Researcher: The target is the cytochrome c-type heme lyase subunit NrfG from Vibrio, possibly just one domain of it.

Target sequence: MPIPDTASPLVSSDHQSTMLDLQNLLTESPNDSESWFKLGQLYMQSLEFDSAATCFNYSIRLSSMPYAGHYAALATALYYQSSQTITPDIQRYLDKALELDSDNDTALQLIASDHFLKANYEEAIRVWTQILDSNRVGLDRVALIEKINQAKGMQ

Starting minibinder: MVKELVNNKELIKEIIKNYSEEELDELLEEMVEELTLKQFMKIAFFVIGLLEENRGNKEKRAKILKFFEKYADAFDIALELAEEDKGWDKEEKQ

Predicted structure:
Amino acid sequence: MPIPDTASPLVSSDHQSTMLDLQNLLTESPNDSESWFKLGQLYMQSLEFDSAATCFNYSIRLSSMPYAGHYAALATALYYQSSQTITPDIQRYLDKALELDSDNDTALQLIASDHFLKANYEEAIRVWTQILDSNRVGLDRVALIEKINQAKGMQ
Amino acid sequence: MVKELVNNKELIKEIIKNYSEEELDELLEEMVEELTLKQFMKIAFFVIGLLEENRGNKEKRAKILKFFEKYADAFDIALELAEEDKGWDKEEKQ
């Protein structure tokens, strides 16, 4: 008697299905800025930074009012594309993101992580603390505290 | 001719590998004139997929990114033209 498959992990299967659906949607509606952004986020989850940056760039080009999250996401994809180096272009996008939202979690996370990578532990701690103090819904506060404690241990 | 690109992955790869900048510019101008936005998107997703297929090959990725940069500029023009066809009440021309 065959046993039905009723409990399966769909994480990677669900990820590919969502990506295919977005690509089909964009083929029918190529000017949908929000769908380009979502597709870029899926490419980030797959560590496909070139593809993610391409999608985020188009999302911004198509948006009548790009918001902080747009610029922060593009900056992050470019950062990993350029081997974790903040280039002048990346700095410009981070500045735009923080001008629009001075506590933007994504932008501040990139800045803090770059400081930590460069052994600027005092600055990394300051920026991670700023994220904590923003009290934004959805923050992984445990992870932030762990990063702060790790940087304190490195001093 | 350019419509063949929509369904010919090997032709796209050959173009990326072998075309000069002048040849690419001429091709992309023809694509703006002859392809629909949907056809542009099919090519765009294939080219994005080439980046994924060549993740470890710096030289091939550089060529693909250079092609895609020019392709994206052509797409911006094609998108702008398609939006003009939709809108009648906008101010333009003289």

Modeller: All structures and binding effects here are computed predictions, not measurements.

Researcher: The first trial changes binder phenylalanine 75 to tyrosine and leucine 79 to alanine, both in helix 5. How does it fare?

Modeller: It scores below the baseline, our starting design. Phe75 originally rests on target Tyr58, and Leu79 on target Leu62. The variant has no reliable placement, so I can't say whether the added hydroxyl or the shortened side chain matters.

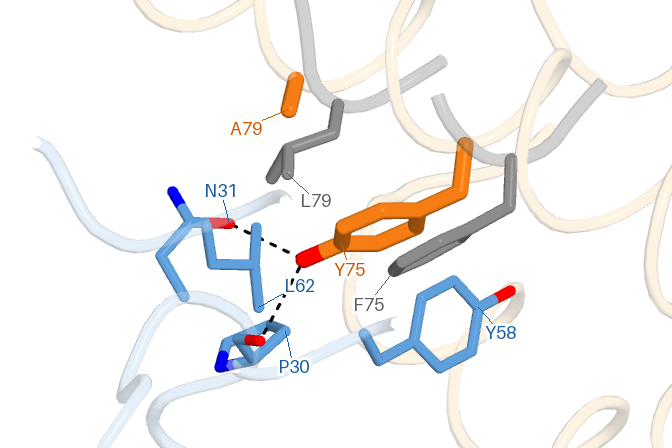
Phenylalanine 75 to tyrosine and leucine 79 to alanine near target Tyr58 and Leu62, with old side chains gray, new ones orange and target residues blue. Here and below, any dashes link polar atoms that lie close in one sampled model; the text follows the consensus of the predictions, so the two can differ.

Researcher: What about phenylalanine 45 to glutamate, in helix 4?

Modeller: That also scores below the baseline. The original ring lies against target Gln23, Leu26, Trp36 and Leu39. The variant's position is uncertain, but burying a charge in this mostly nonpolar patch is probably costly.

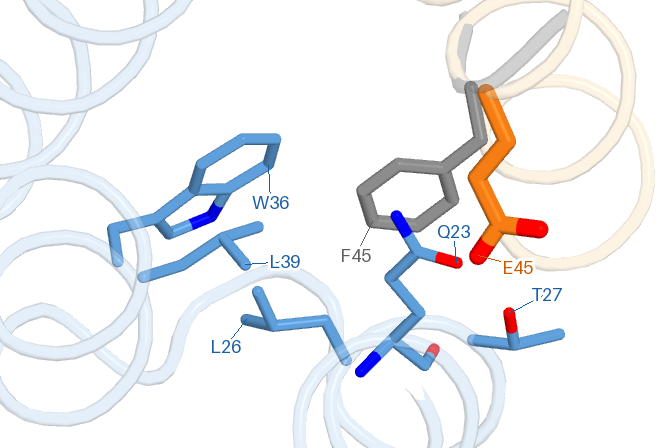
Phenylalanine 45 to glutamate, overlaid on the earlier pose, near target Leu26, Trp36 and Leu39.

Researcher: And isoleucine 48 to asparagine in helix 4, with arginine 55 to lysine in the following loop?

Modeller: The pair scores below the baseline. Ile48 normally contacts target Tyr43, while Arg55 forms a salt bridge with target Glu48. Asparagine may be too polar for its site, but without a dependable pose I can't trace the new contacts.

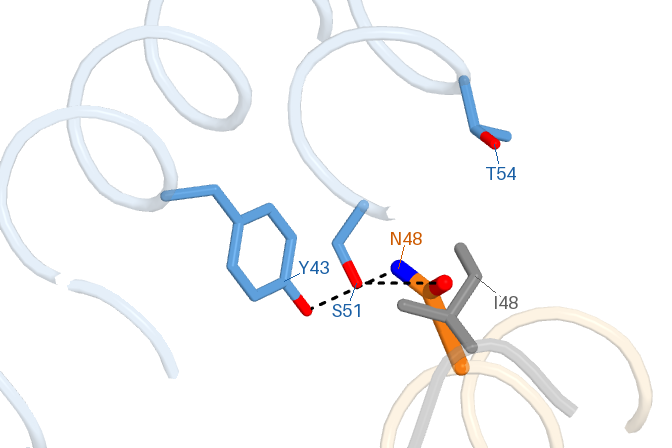
Isoleucine 48 to asparagine near target Tyr43, Ser51 and Thr54.

Researcher: Next is lysine 17 to glutamate in helix 2, with phenylalanine 75 to leucine.

Modeller: This scores far above the baseline and replaces it. Binder position 17 has no lasting target contact either way, and Leu75 keeps the contact with target Tyr58. Binder Asp76 gains a hydrogen bond to that tyrosine, and binder Leu79 moves from target Leu62 to Pro30. The smaller leucine may let helix 5 settle differently, though neither substitution is tested alone.

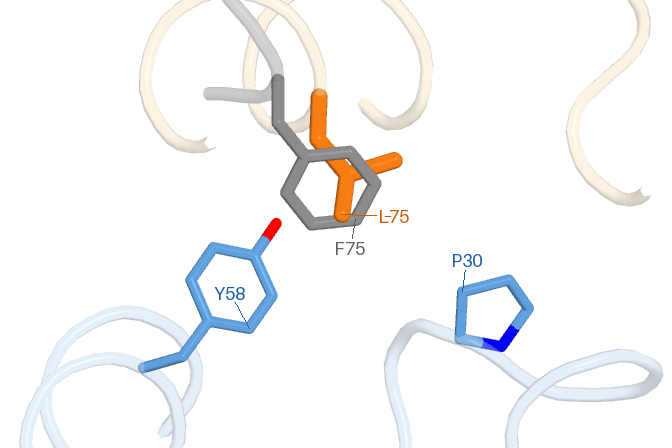
Phenylalanine 75 to leucine beside target Pro30 and Tyr58.

Researcher: On that design, what about glutamate 52 to alanine in helix 4, plus leucine 79 to aspartate?

Modeller: Together they score below the baseline. Ala52 still touches target Glu48, but Asp79 only grazes target Pro30 and Asn31, where leucine nestles. A short, charged side chain plausibly covers the proline poorly.

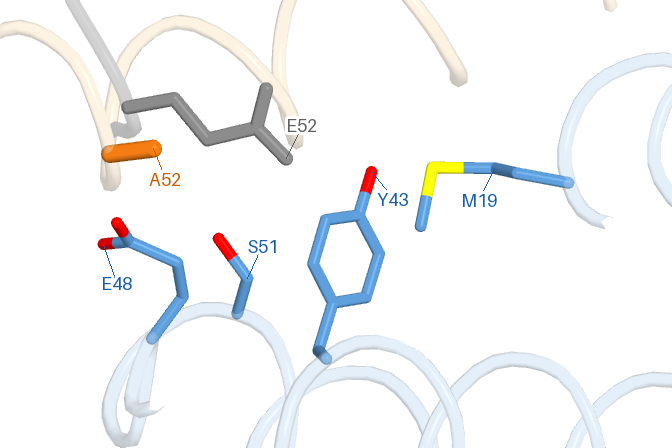
Glutamate 52 to alanine near target Tyr43, Glu48 and Ser51.

Researcher: How does methionine 41 to leucine do, in helix 4?

Modeller: It scores below the baseline. Methionine spans target Leu26, Thr27, Pro30 and Trp36, whereas leucine keeps only Pro30 and Trp36. Both are hydrophobic, so methionine's reach and flexibility seem to make the difference.

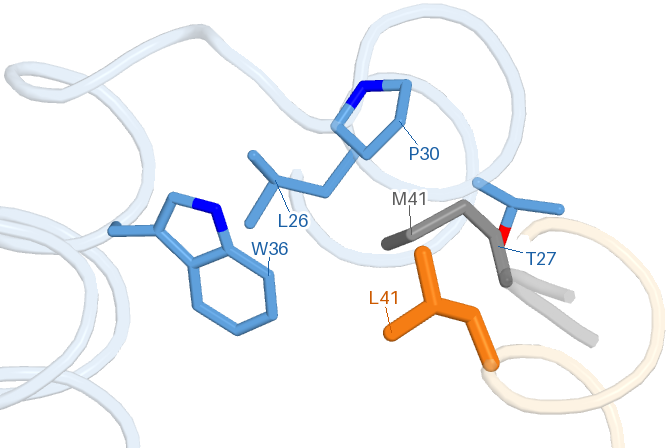
Methionine 41 to leucine among target Leu26, Thr27, Pro30 and Trp36.

Researcher: Take isoleucine 48 to phenylalanine with glutamate 52 to lysine.

Modeller: This combination scores above the baseline, and both substitutions carry forward. Phe48 keeps isoleucine's contacts with target Trp36, Tyr43, Ser51 and Thr54, and adds Cys55. Lys52 still lies against target Glu48, now with the opposite charge. Fuller packing or better charge matching could explain the gain, which comes despite binder Arg55 losing its salt bridge to that glutamate.

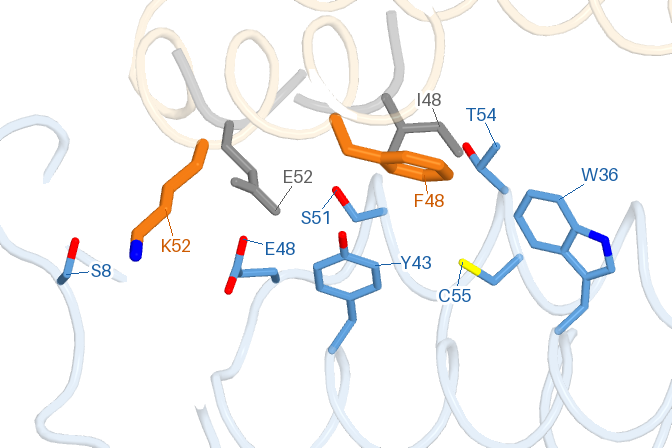
Isoleucine 48 to phenylalanine and glutamate 52 to lysine near target Tyr43, Glu48 and Cys55.

Researcher: Then phenylalanine 48 to tyrosine, with leucine 79 to phenylalanine?

Modeller: The result scores far below the baseline. Tyr48 holds target Tyr43 and Ser51 but loses Trp36, Thr54 and Cys55, while Phe79 trades target Asn31 for Tyr58. The hydroxyl may keep the ring at 48 from seating, though the bulkier residue at 79 could contribute.

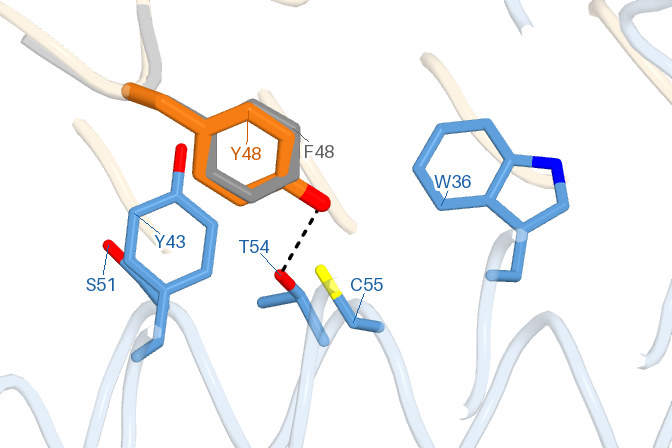
Phenylalanine 48 to tyrosine near target Trp36, Tyr43 and Cys55.

Researcher: What happens with methionine 41 to phenylalanine and arginine 55 to threonine?

Modeller: That variant scores far below the baseline. Like leucine, Phe41 misses target Leu26 and Thr27. Thr55 loses arginine's faint contact with target Leu47 and Glu48. The binder also shifts, and its Phe48 leaves target Trp36 and Cys55. A rigid ring may fit poorly at 41, but the substitutions can't be separated.

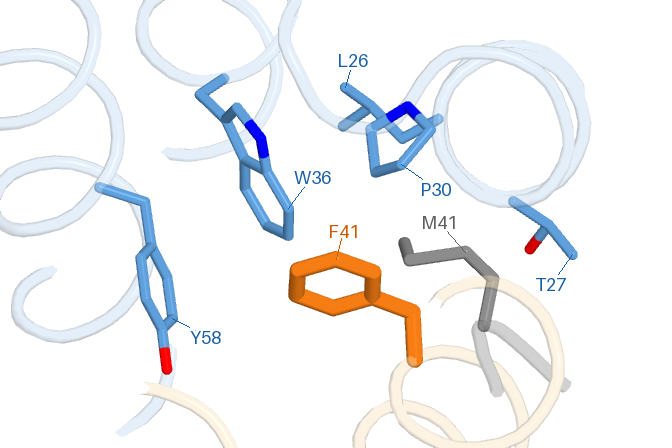
Methionine 41 to phenylalanine near target Leu26, Thr27, Pro30 and Trp36.

Researcher: How about phenylalanine 45 to methionine, with leucine 65 to isoleucine in helix 5?

Modeller: Here the design scores far below the baseline. Met45 retains target Gln23 but gives up Leu26 and Leu39, while Ile65 touches target Asp50 just as leucine does. Losing the broad ring is a plausible cause, although isoleucine's branching also suits a helix less well.

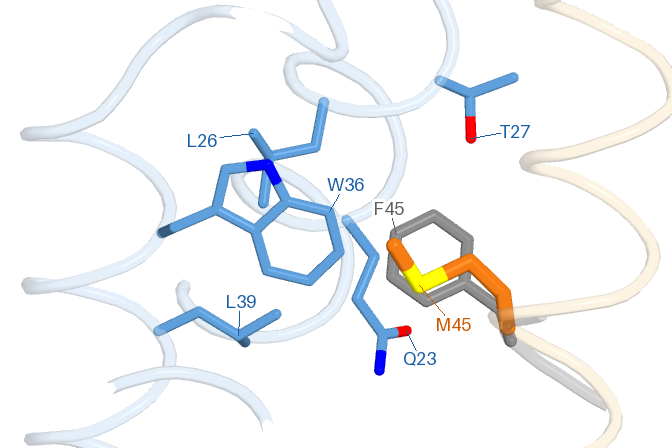
Phenylalanine 45 to methionine near target Gln23, Leu26 and Leu39.

Researcher: Consider leucine 75 to methionine and aspartate 76 to lysine.

Modeller: They score below the baseline. Met75 stays on target Tyr58 and exchanges Pro30 for Trp36. Lys76 makes no stable contact, forfeiting aspartate's hydrogen bond to target Tyr58 and salt bridge to target Arg61. Reversing the charge near that arginine is the likelier problem.

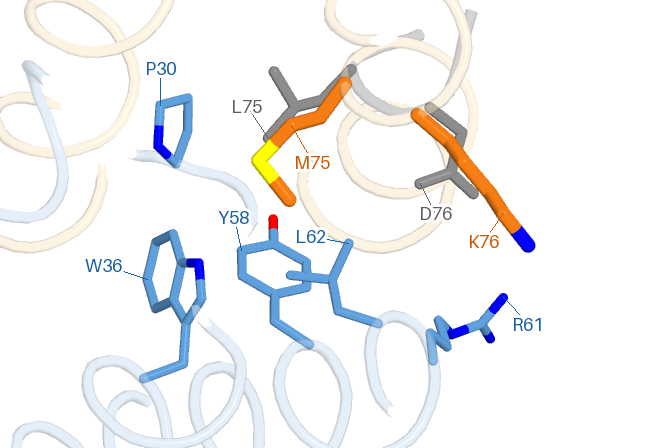
Leucine 75 to methionine and aspartate 76 to lysine near target Tyr58 and Arg61.

Researcher: What of leucine 37 to glutamate in helix 4, with phenylalanine 45 to tyrosine?

Modeller: It scores about level with the baseline, which stays in place. Glu37 gives up leucine's contact with target Pro30. Tyr45 loses target Leu26 and Leu39, as methionine does, but touches Gln23 and hydrogen bonds to its backbone. That bond, or keeping an aromatic ring, may offset the lost packing.

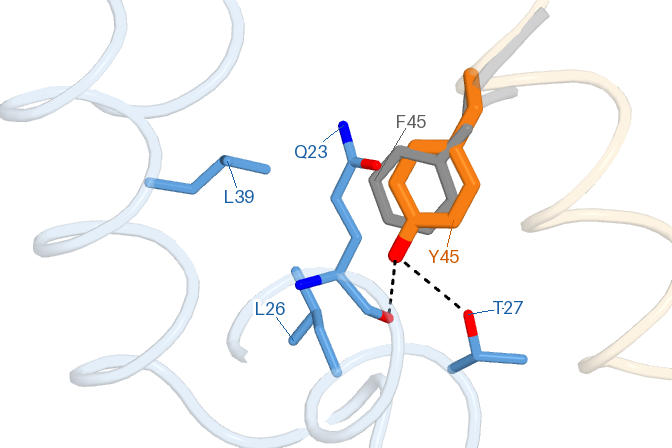
Phenylalanine 45 to tyrosine near target Gln23, Leu26 and Leu39.

Researcher: And leucine 51 to tyrosine, also in helix 4?

Modeller: On its own, it scores far below the baseline. Leucine touches target Asp50 and Ser51. Tyrosine loses Ser51 and hydrogen bonds to Asp50, while the binder's own Arg61 switches its salt bridge from target Asp50 to Glu48. The larger ring may crowd an existing pairing, so a new hydrogen bond need not help.

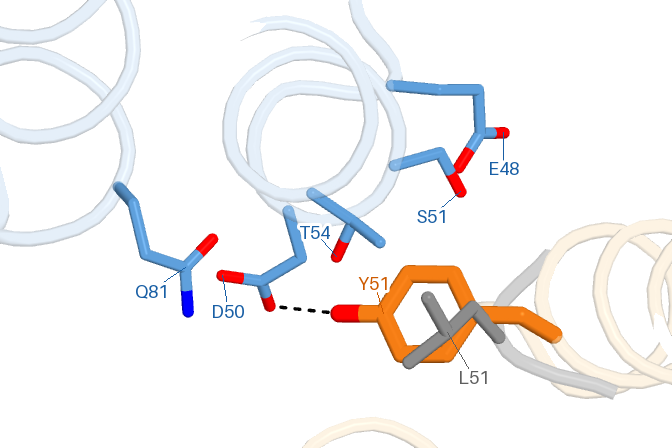
Leucine 51 to tyrosine near target Glu48, Asp50 and Ser51.

Researcher: Suppose we change lysine 38 to asparagine in helix 4, and aspartate 76 to proline.

Modeller: That scores below the baseline. Asn38 keeps target Thr27 but loses lysine's salt bridge to target Glu28. Pro76 loses aspartate's links to target Tyr58 and Arg61, and may also distort helix 5. Either substitution could be responsible.

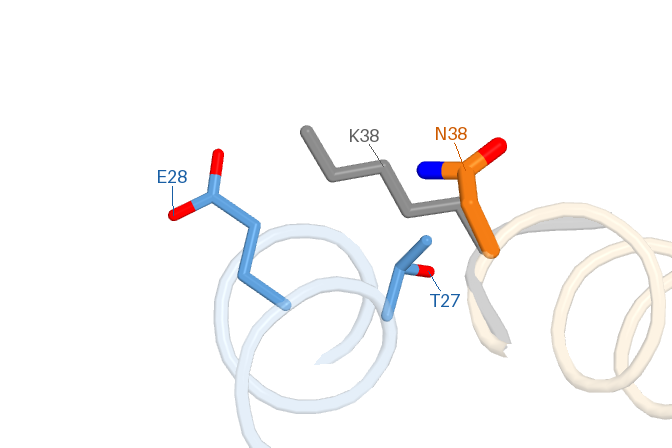
Lysine 38 to asparagine beside target Thr27 and Glu28.

Researcher: What does alanine 72 to leucine do, in helix 5?

Modeller: It scores above the baseline and is kept. Alanine touches target Tyr58 and Arg61, whereas leucine lies against Thr54 and Tyr58. Binder Asp76 now packs against Tyr58 too. The larger nonpolar side chain probably fills spare room beside that ring.

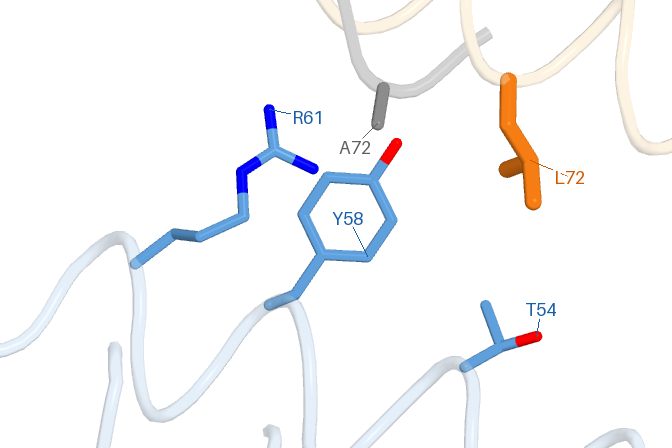
Alanine 72 to leucine near target Thr54, Tyr58 and Arg61.

Researcher: Which design is best overall?

Modeller: That one, which scores far above the start and has a confidently predicted interface. It carries lysine 17 to glutamate, isoleucine 48 to phenylalanine, glutamate 52 to lysine, alanine 72 to leucine and phenylalanine 75 to leucine.

Final sequence: MVKELVNNKELIKEIIENYSEEELDELLEEMVEELTLKQFMKIAFFVFGLLKENRGNKEKRAKILKFFEKYLDALDIALELAEEDKGWDKEEKQ

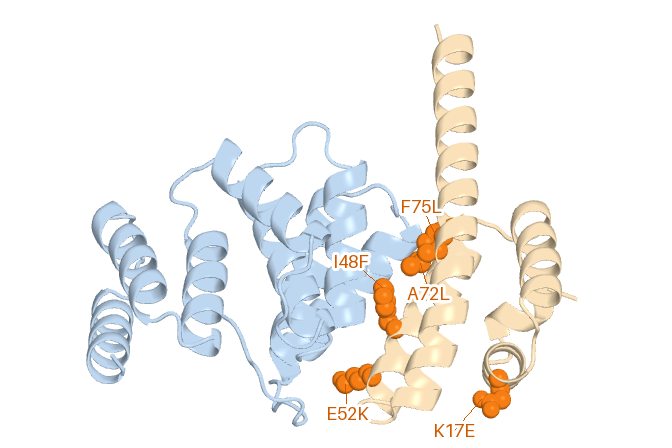
The final complex, with the target pale blue, the binder pale orange and side chains that differ from the start as orange spheres.

Researcher: So what does this target want from a binder?

Modeller: The predictions favor closely fitted, mostly nonpolar side chains on helices 4 and 5. Helix 4 offers flexible Met41 across target Leu26, Thr27, Pro30 and Trp36, an aromatic ring at 45 by target Gln23, and Phe48 against target Tyr43 and Cys55. Helix 5 places leucines at 72, 75 and 79 around target Tyr58.

They also favor complementary charges around that core: binder Lys38 with target Glu28, binder Lys52 and Arg55 near target Glu48, binder Arg61 with target Asp50, and binder Asp76 with target Arg61.

The clearest things to avoid in the binder, each tested alone, are leucine at 41, glutamate at 45 and tyrosine at 51. Paired substitutions argue more tentatively against phenylalanine at 41, methionine at 45, asparagine or tyrosine at 48, and giving up Asp76 or Leu79.